Reshaping a two-helix contact surface for a Corynebacterium CAP domain

The site on this CAP domain-containing protein from Corynebacterium poses a mixed chemical problem. Aromatic rings and leucines, which favor burial, lie among acidic and basic side chains, which need water or a polar partner. A binder has to cover the first kind without stranding the second.

Target sequence: MQSIINHINKYRKAHGLRPVRANAALNGLAQDRANQLVRADKLSHRPQHWNHYPANIPAGGENILQAWSDYSDALLVKLWYESPGHRKIMLDPRVKCIGVGVAINSEGKLYAVQNYGR

Starting minibinder, 94 residues: MKKKLKKKLKKLKKEKKKFEKEIKIYEKAYEKVFDILEAEIKSSPDKGGEDDPVIKILYKMLRFLHKKMQAVHDKKHAVKKEIKKIEKKLKKLQ

This is the structural model for those sequences.
Amino acid sequence: MQSIINHINKYRKAHGLRPVRANAALNGLAQDRANQLVRADKLSHRPQHWNHYPANIPAGGENILQAWSDYSDALLVKLWYESPGHRKIMLDPRVKCIGVGVAINSEGKLYAVQNYGR
Amino acid sequence: MKKKLKKKLKKLKKEKKKFEKEIKIYEKAYEKVFDILEAEIKSSPDKGGEDDPVIKILYKMLRFLHKKMQAVHDKKHAVKKEIKKIEKKLKKLQ
């Protein structure tokens, strides 16, 4: 989890942005979604994900990704960065904190979730 | 039966390693193109869209390389499943 956040903060620093900090509640939210995606074996955003945020943390967006479990954390973050929609959320100057969740099914499919907070 | 299974296992493990090497080749190429994309985006922050001809080409190259990498990962996964089957059979014959 912290490895992914460190890679994200590398790109944010390169764009002149402040780092996002890990947040325990958002890590829990992101991990819960990753576990749900593994059970569903299907990539989809959490419906109305902002309603699941702690009351004191305005929602800053959600990024999701499906990959193989032997993809490195660096490659996962590059795949998000090269995607314009995912990159827009990663580089939002108003986000302050992040939660990251990763789950892997028995076949080696990986589901990764970022939940940003303002 | 045991001899044939051990021979097949050795062949599958060799094939798995071949796919692992191929994945690294595509990943290395992907990272080189990605570095160019990152430099283009950083030099012109408004280029985040796909309208720029250079950015369009870079996205197309990255999608191609990732598709190739993903296809080799799928083949590797299939070989890993077959290896697991044979290892279970050999353990049972032990």
């Amino acid at each position: 989890m912290q490895s992914i956040i460190n890679h994200i903060n590398k790109y944010r620093k390169a764009h002149g942005l402040r780092p996002v900090r890990a947040n325990a509640a958002l890590n829990g939210l992101a991990q819960d979604r990753a576990n749900q995606l593994v059970r569903a074996d299907k990539l989809s955003h959490r419906p109305q994900h902002w309603n699941h945020y702690p009351a004191n943390i305005p929602a800053g967006g959600e990024n999701i990704l499906q990959a193989w479990s032997d993809y490195s954390d660096a490659l996962l973050v590059k795949l998000w960065y090269e995607s314009p929609g995912h990159r827009k959320i990663m580089l939002d100057p108003r986000v302050k904190c992040i939660g990251v969740g990763v789950a892997i099914n028995s076949e080696g499919k990986l589901y990764a979730v970022q939940n940003y907070g303002r | 039966m045991k001899k044939k299974l051990k021979k097949k296992l050795k062949k599958l493990k060799k094939e798995k390693k071949k796919f692992e090497k191929e994945i690294k080749i595509y990943e290395k190429a992907y990272e080189k193109v990605f570095d160019i994309l990152e430099a283009e985006i950083k030099s012109s922050p408004d280029k985040g869209g796909e309208d720029d001809p250079v950015i369009k080409i870079l996205y197309k190259m990255l999608r191609f390389l990732h598709k190739k990498m993903q296809a080799v990962h799928d083949k590797k996964h299939a070989v890993k499943k077959e290896i697991k089957k044979i290892e279970k059979k050999l353990k049972k014959l032990q």

Every structure here, and every gain, loss or tie, is a computed estimate rather than a measurement.

The binder's first helix lies across the target's helical face, including Tyr11, Lys78, Tyr81 and Glu82. Its second helix runs from the target's Pro84 toward Trp68 on a strand and Asp70 and Tyr71 in a loop. Each round changes the baseline, the best design so far.

Round 1 tries E31D+K76R. The binder's Glu31, in the first helix, forms a salt bridge with the target's Lys78, and its Lys76, in the second, forms one with the target's Asp70. Predicted affinity matches the baseline. Both bridges survive, so preserving the charges seems to preserve the interactions. Neither change is kept.

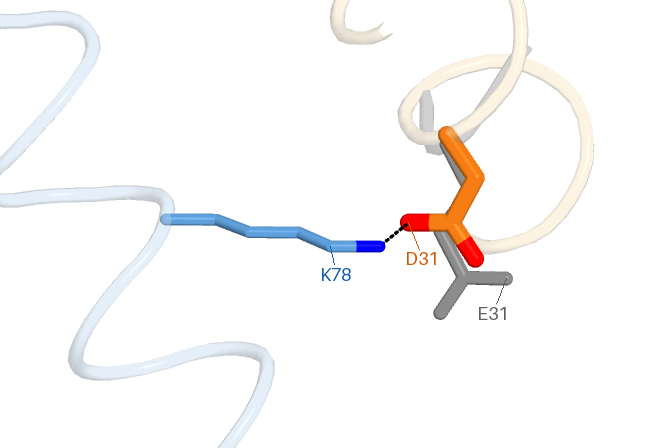
E31D beside the target's Lys78, with the old side chain gray, the new one orange and target residues blue. Here and below, any dashes link polar atoms that lie close in one sampled model; the description keeps to bonds found in a majority of the models.

Round 2 makes G48F in the binder's loop, where the glycine backbone hydrogen-bonds to the target's Arg87. When this is modeled, the complex is about as stable as before. The new ring packs against the target's His15, Arg87 and Leu91, but the hydrogen bond goes, as does some packing by the first helix. Gains and losses may cancel, and Gly48 stays.

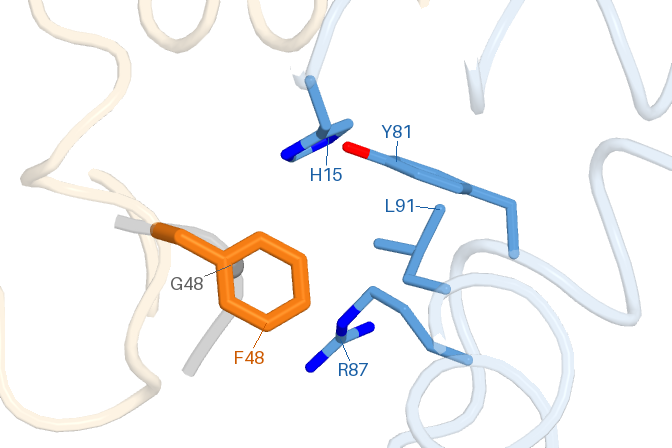
G48F with the target's His15, Tyr81, Arg87 and Leu91, the old binder laid onto the new pose.

Round 3 combines E31D+K80I. The binder's Glu31 pairs with the target's Lys78, while its Lys80, in the second helix, has no lasting target contact. This binder is predicted to engage the target more tightly and becomes the baseline. Asp31 keeps the bridge and Ile80 makes no steady contact either. Elsewhere, the binder's Tyr30 gains packing on the target's Lys78, and its His77 a hydrogen bond to the target's Asp70. The contacts offer no clear cause, and neither change is tested alone.

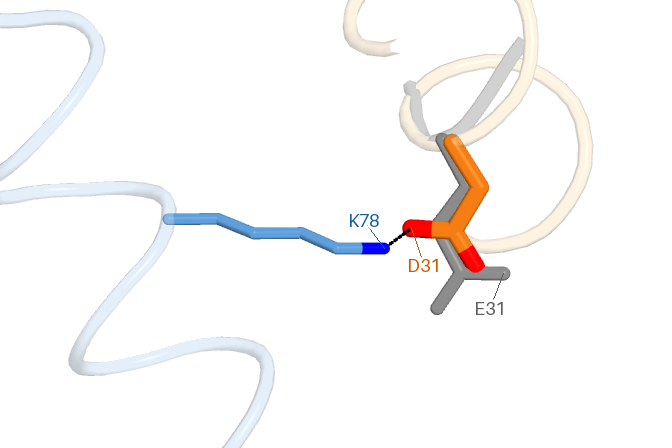
E31D next to the target's Lys78.

Round 4 tests Y30R. In the binder's first helix, Tyr30 rests on the target's Leu75, Lys78, Leu79 and Glu82 and hydrogen-bonds to that glutamate. In predicted binding, this is a large step backward. Arg30 forms a salt bridge with Glu82 but gives up the packing, suggesting that an exposed ion pair cannot repay the loss of a ring covering the leucines.

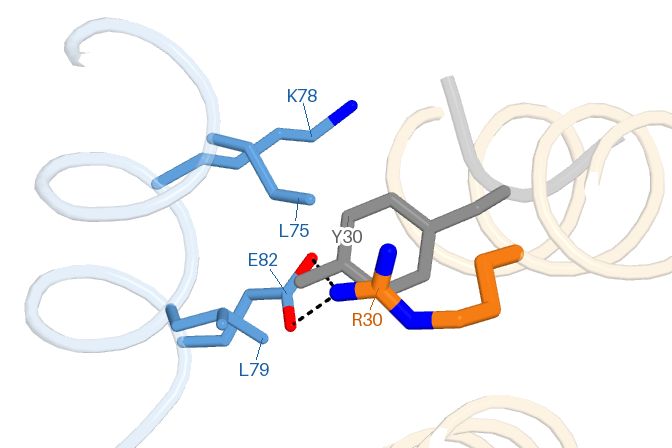
Y30R among the target's Leu75, Lys78, Leu79 and Glu82.

Round 5 replaces the same ring, which covers those leucines and bonds to the target's Glu82, with Y30I. Computed affinity falls far below the baseline. Ile30 only grazes the target's Lys78 and Glu82. Hydrophobicity alone is evidently insufficient: a short, branched side chain probably lacks tyrosine's reach, and it has no hydroxyl.

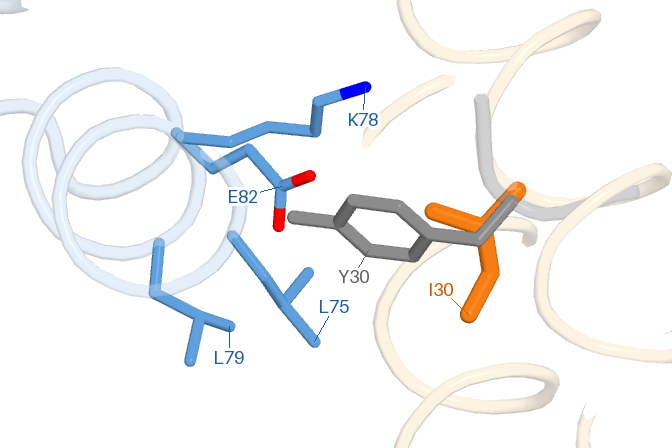
Y30I with the target's Leu75, Lys78, Leu79 and Glu82.

Round 6 introduces Q70F in the second helix, where the binder's glutamine just brushes the target's Trp68 and Tyr71. The modeled complex is stabilized, and Q70F joins E31D+K80I in the baseline. Phe70 packs on the target's Gln66, Ala67 and Trp68 and makes a backbone hydrogen bond with Trp68, while the binder's Asp74 loses its own bond to that tryptophan but packs on it. The likely benefit is that a broad, nonpolar ring covers strand surface the glutamine leaves unused.

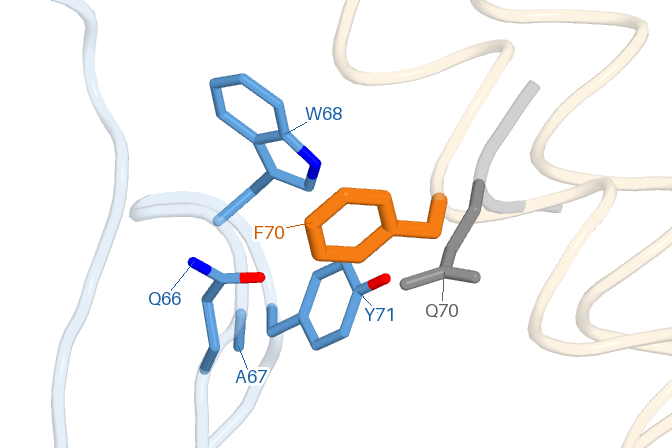
Q70F by the target's Gln66, Ala67, Trp68 and Tyr71.

Round 7 makes H66K. The binder's His66, in the second helix, hydrogen-bonds to the target's Tyr71 and packs on it and Leu79. The variant is expected to bind less tightly than the baseline. Lys66 still meets Leu79 and adds a salt bridge with the target's Glu82, but it leaves Tyr71, and the binder's Phe70 slips off Ala67 and Trp68. The histidine may help hold this stretch of helix in register.

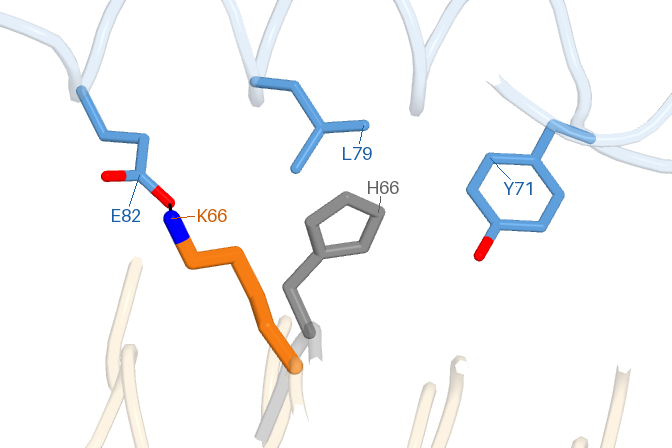
H66K near the target's Tyr71, Leu79 and Glu82.

Round 8 tries K76F, replacing the binder lysine that pairs with the target's Asp70. For predicted binding, this is neither a gain nor a loss. Phe76 hardly reaches Asp70, so the bridge seems to contribute little, as is common for ion pairs exposed to water. The baseline keeps its lysine.

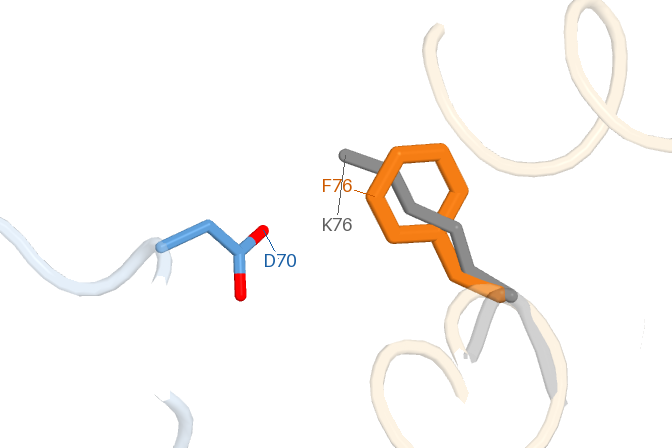
K76F beside the target's Asp70.

Round 9 tests E50N in the binder's loop, where the glutamate skims the target's Pro84. Estimated affinity is level with the baseline. Asn50 touches the proline just as lightly, so the charge here appears to matter little. The change is dropped.

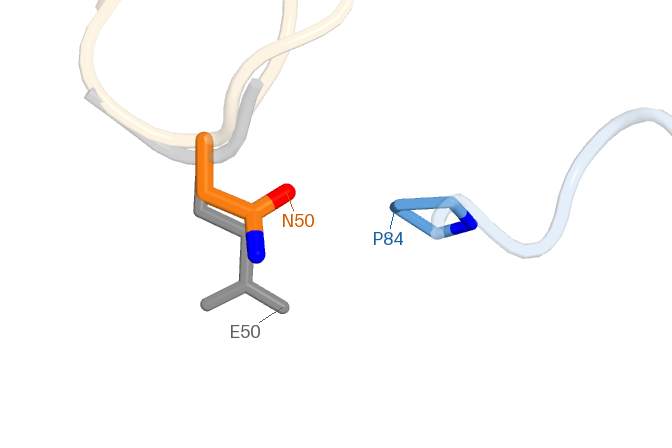
E50N near the target's Pro84.

Round 10 makes S43A at a first-helix position with no persistent target contact. The modeled complex is essentially unaffected. Alanine also stays clear of the target, and although it generally favors helices, no benefit shows. Ser43 remains.

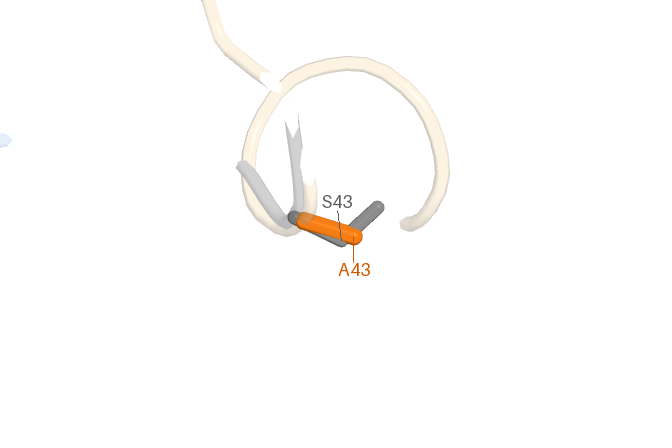
S43A, with no target residue close enough to draw.

Round 11 pairs Y59L+H66I in the second helix. The binder's Tyr59 packs on the target's Pro84 and hydrogen-bonds to Arg87, while its His66 meets the target's Tyr71 and Leu79. This binder is predicted to hold the target far less tightly. The pose shifts: Leu59 makes only glancing contact with the target's Tyr81 and Arg87, Ile66 settles on Lys78, Leu79 and Glu82, and the binder's Tyr30 leaves the leucines. Losing polar rings at both positions plausibly unseats the helix, though the cost cannot be divided between them.

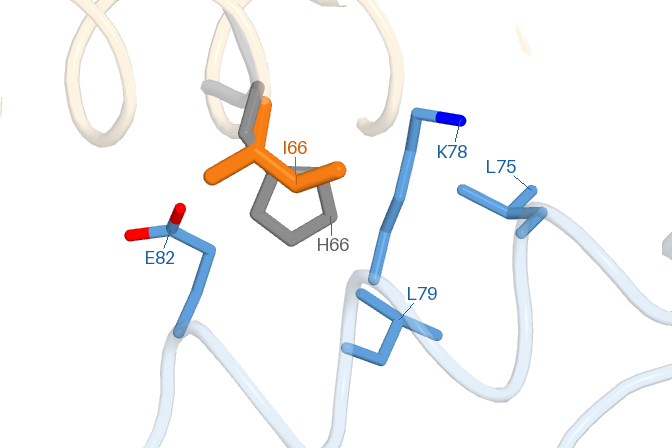
H66I with the target's Leu75, Lys78, Leu79 and Glu82, the old binder laid onto the new pose.

Round 12 tries H73N+H77A, further along that helix. Both binder histidines pack on the target's Trp68 and hydrogen-bond to its Asp70, and His73 also lies against its Tyr71. The pair is a setback for predicted binding. Both replacements still touch Trp68, but the bonds to Asp70 and the packing on Tyr71 disappear. Histidine's combination of a flat face and polar edge probably suits this patch, although neither change is isolated here.

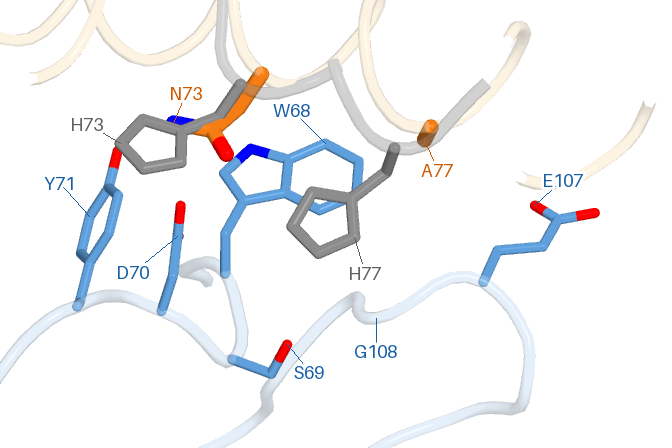
H73N+H77A facing the target's Trp68, Ser69, Asp70, Tyr71, Glu107 and Gly108.

Round 13 makes Y30K, replacing the binder tyrosine that spans the target's Leu75, Lys78, Leu79 and Glu82. Predicted affinity drops sharply from the baseline. Like arginine, lysine bridges to Glu82 and abandons the packing. Taken with isoleucine, these results suggest that the position needs an extended ring, perhaps with its hydroxyl, more than charge or hydrophobicity alone.

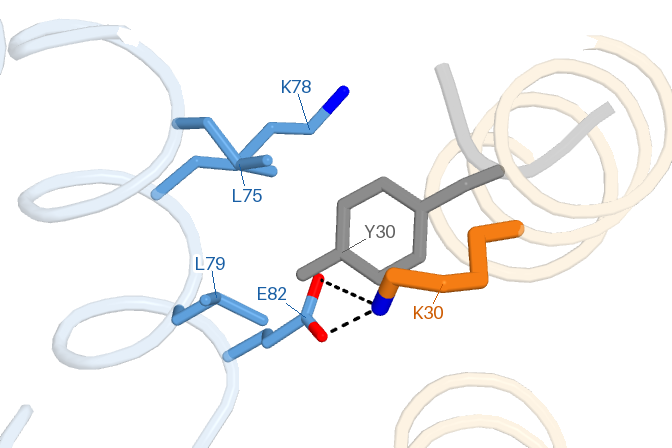
Y30K against the target's Leu75, Lys78, Leu79 and Glu82.

Round 14 combines F34Q+H73W. The binder's Phe34, in the first helix, nestles among the target's Tyr11, Lys78, Tyr81 and Glu82, and its His73 contacts the target's Trp68, Asp70 and Tyr71. In the model, the complex is greatly destabilized. No reliable binding arrangement emerges, so new contacts cannot be described. Removing a well-surrounded ring could be responsible, as could crowding by the tryptophan, or both.

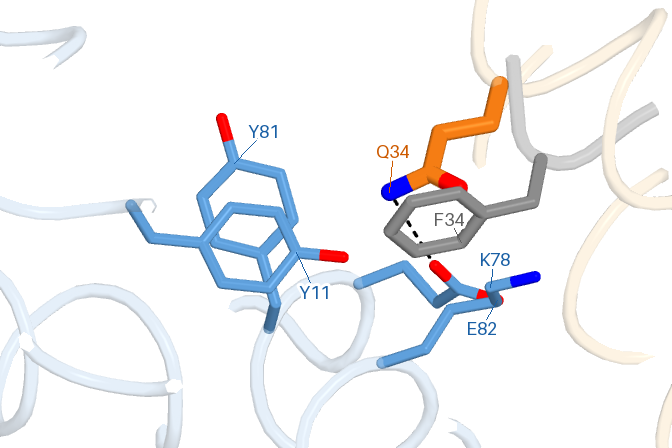
F34Q with the target's Tyr11, Lys78, Tyr81 and Glu82.

Round 15 tests L62Y in the second helix, where the binder's leucine packs on the target's Glu82. The variant is expected to bind much less tightly than the baseline. Tyr62 keeps that packing and hydrogen-bonds to the backbone of the target's Lys78. However, the binder's Tyr30 loses its hold on Glu82, and its Glu38 comes close to that like charge. The larger ring seems to disrupt neighbors that are already well placed.

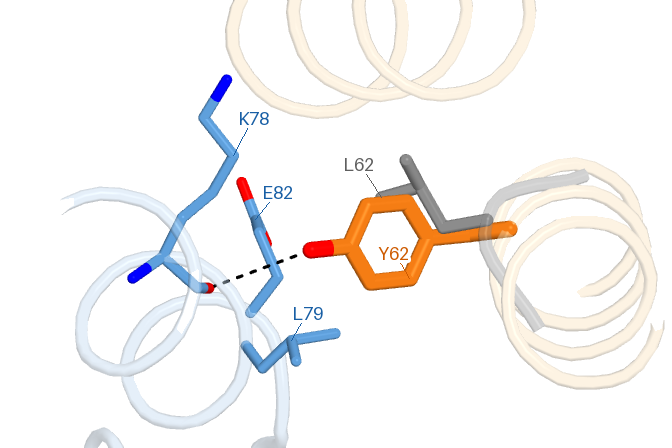
L62Y beside the target's Lys78, Leu79 and Glu82.

Round 16 tries E27M in the first helix, where the binder's glutamate lightly touches the target's Ser72 and Leu75. Computed binding takes a step back. Met27 does pack on Leu75, but further along, the binder's Leu37, Glu38 and Ile41 lose packing on the target's Glu82, Tyr81 and Arg87, respectively. Those losses also occur in the neutral round 2, so they do not fully explain the result.

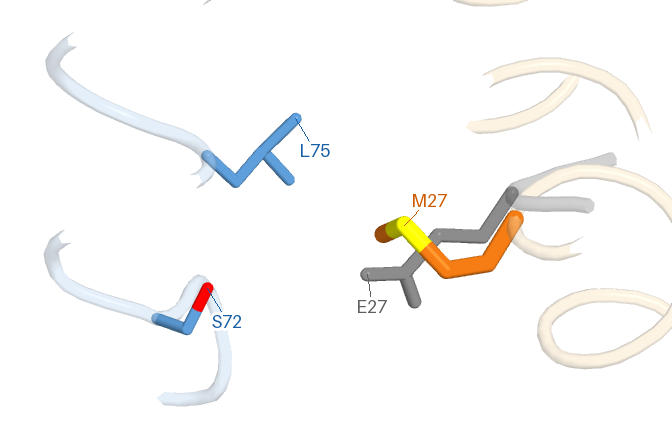
E27M near the target's Ser72 and Leu75.

Round 17 makes H77R, replacing a binder histidine that packs on the target's Trp68 and hydrogen-bonds to its Asp70. Predicted affinity decreases relative to the baseline. Arg77 keeps the packing, forms a salt bridge with Asp70 and bonds to the target's Ser69. These contacts do not account for the decline, though immobilizing a long, well-hydrated side chain may cost more than it returns.

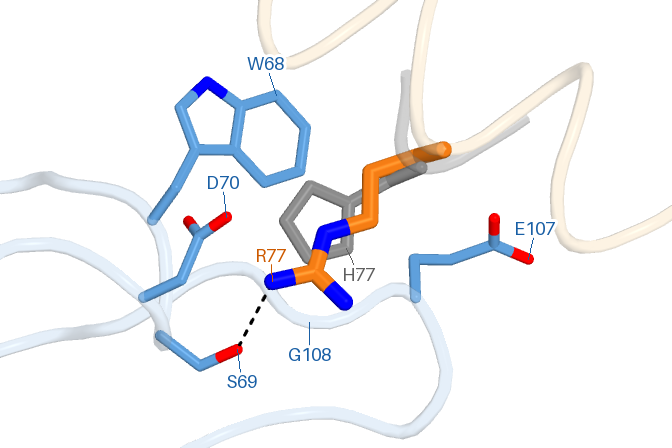
H77R with the target's Trp68, Ser69, Asp70, Glu107 and Gly108.

The best design overall is the baseline from round 6, E31D+Q70F+K80I. It is predicted to bind better than the starting design, with a confidently modeled interface.

Final sequence: MKKKLKKKLKKLKKEKKKFEKEIKIYEKAYDKVFDILEAEIKSSPDKGGEDDPVIKILYKMLRFLHKKMFAVHDKKHAVIKEIKKIEKKLKKLQ

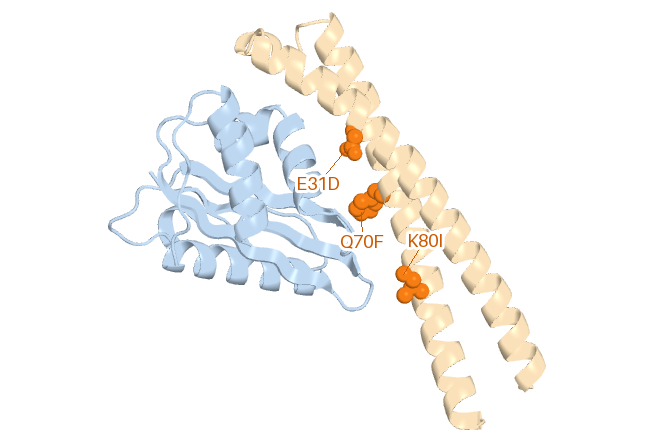
The whole final complex, with the target pale blue, the binder pale orange and the side chains that differ from the start as orange spheres.

For this target, the predictions favor well-placed rings on both binder helices. The clearest cases are tyrosine at binder position 30, over the target's leucines and Glu82, and phenylalanine at 70, against the strand bearing Trp68. They also favor histidine at binder positions 66 and 77, where a compact ring both packs and hydrogen-bonds, and leucine rather than a bulky tyrosine at 62. The binder's Phe34, Tyr59 and His73 look worth keeping, though each is only changed alongside another residue, and the same caution applies to the benefit of Asp31 and Ile80. Binder positions 43, 48, 50 and 76 tolerate the replacements tried. The predictions argue against trading a packed ring for a salt bridge, and against adding a contact at the expense of its neighbors.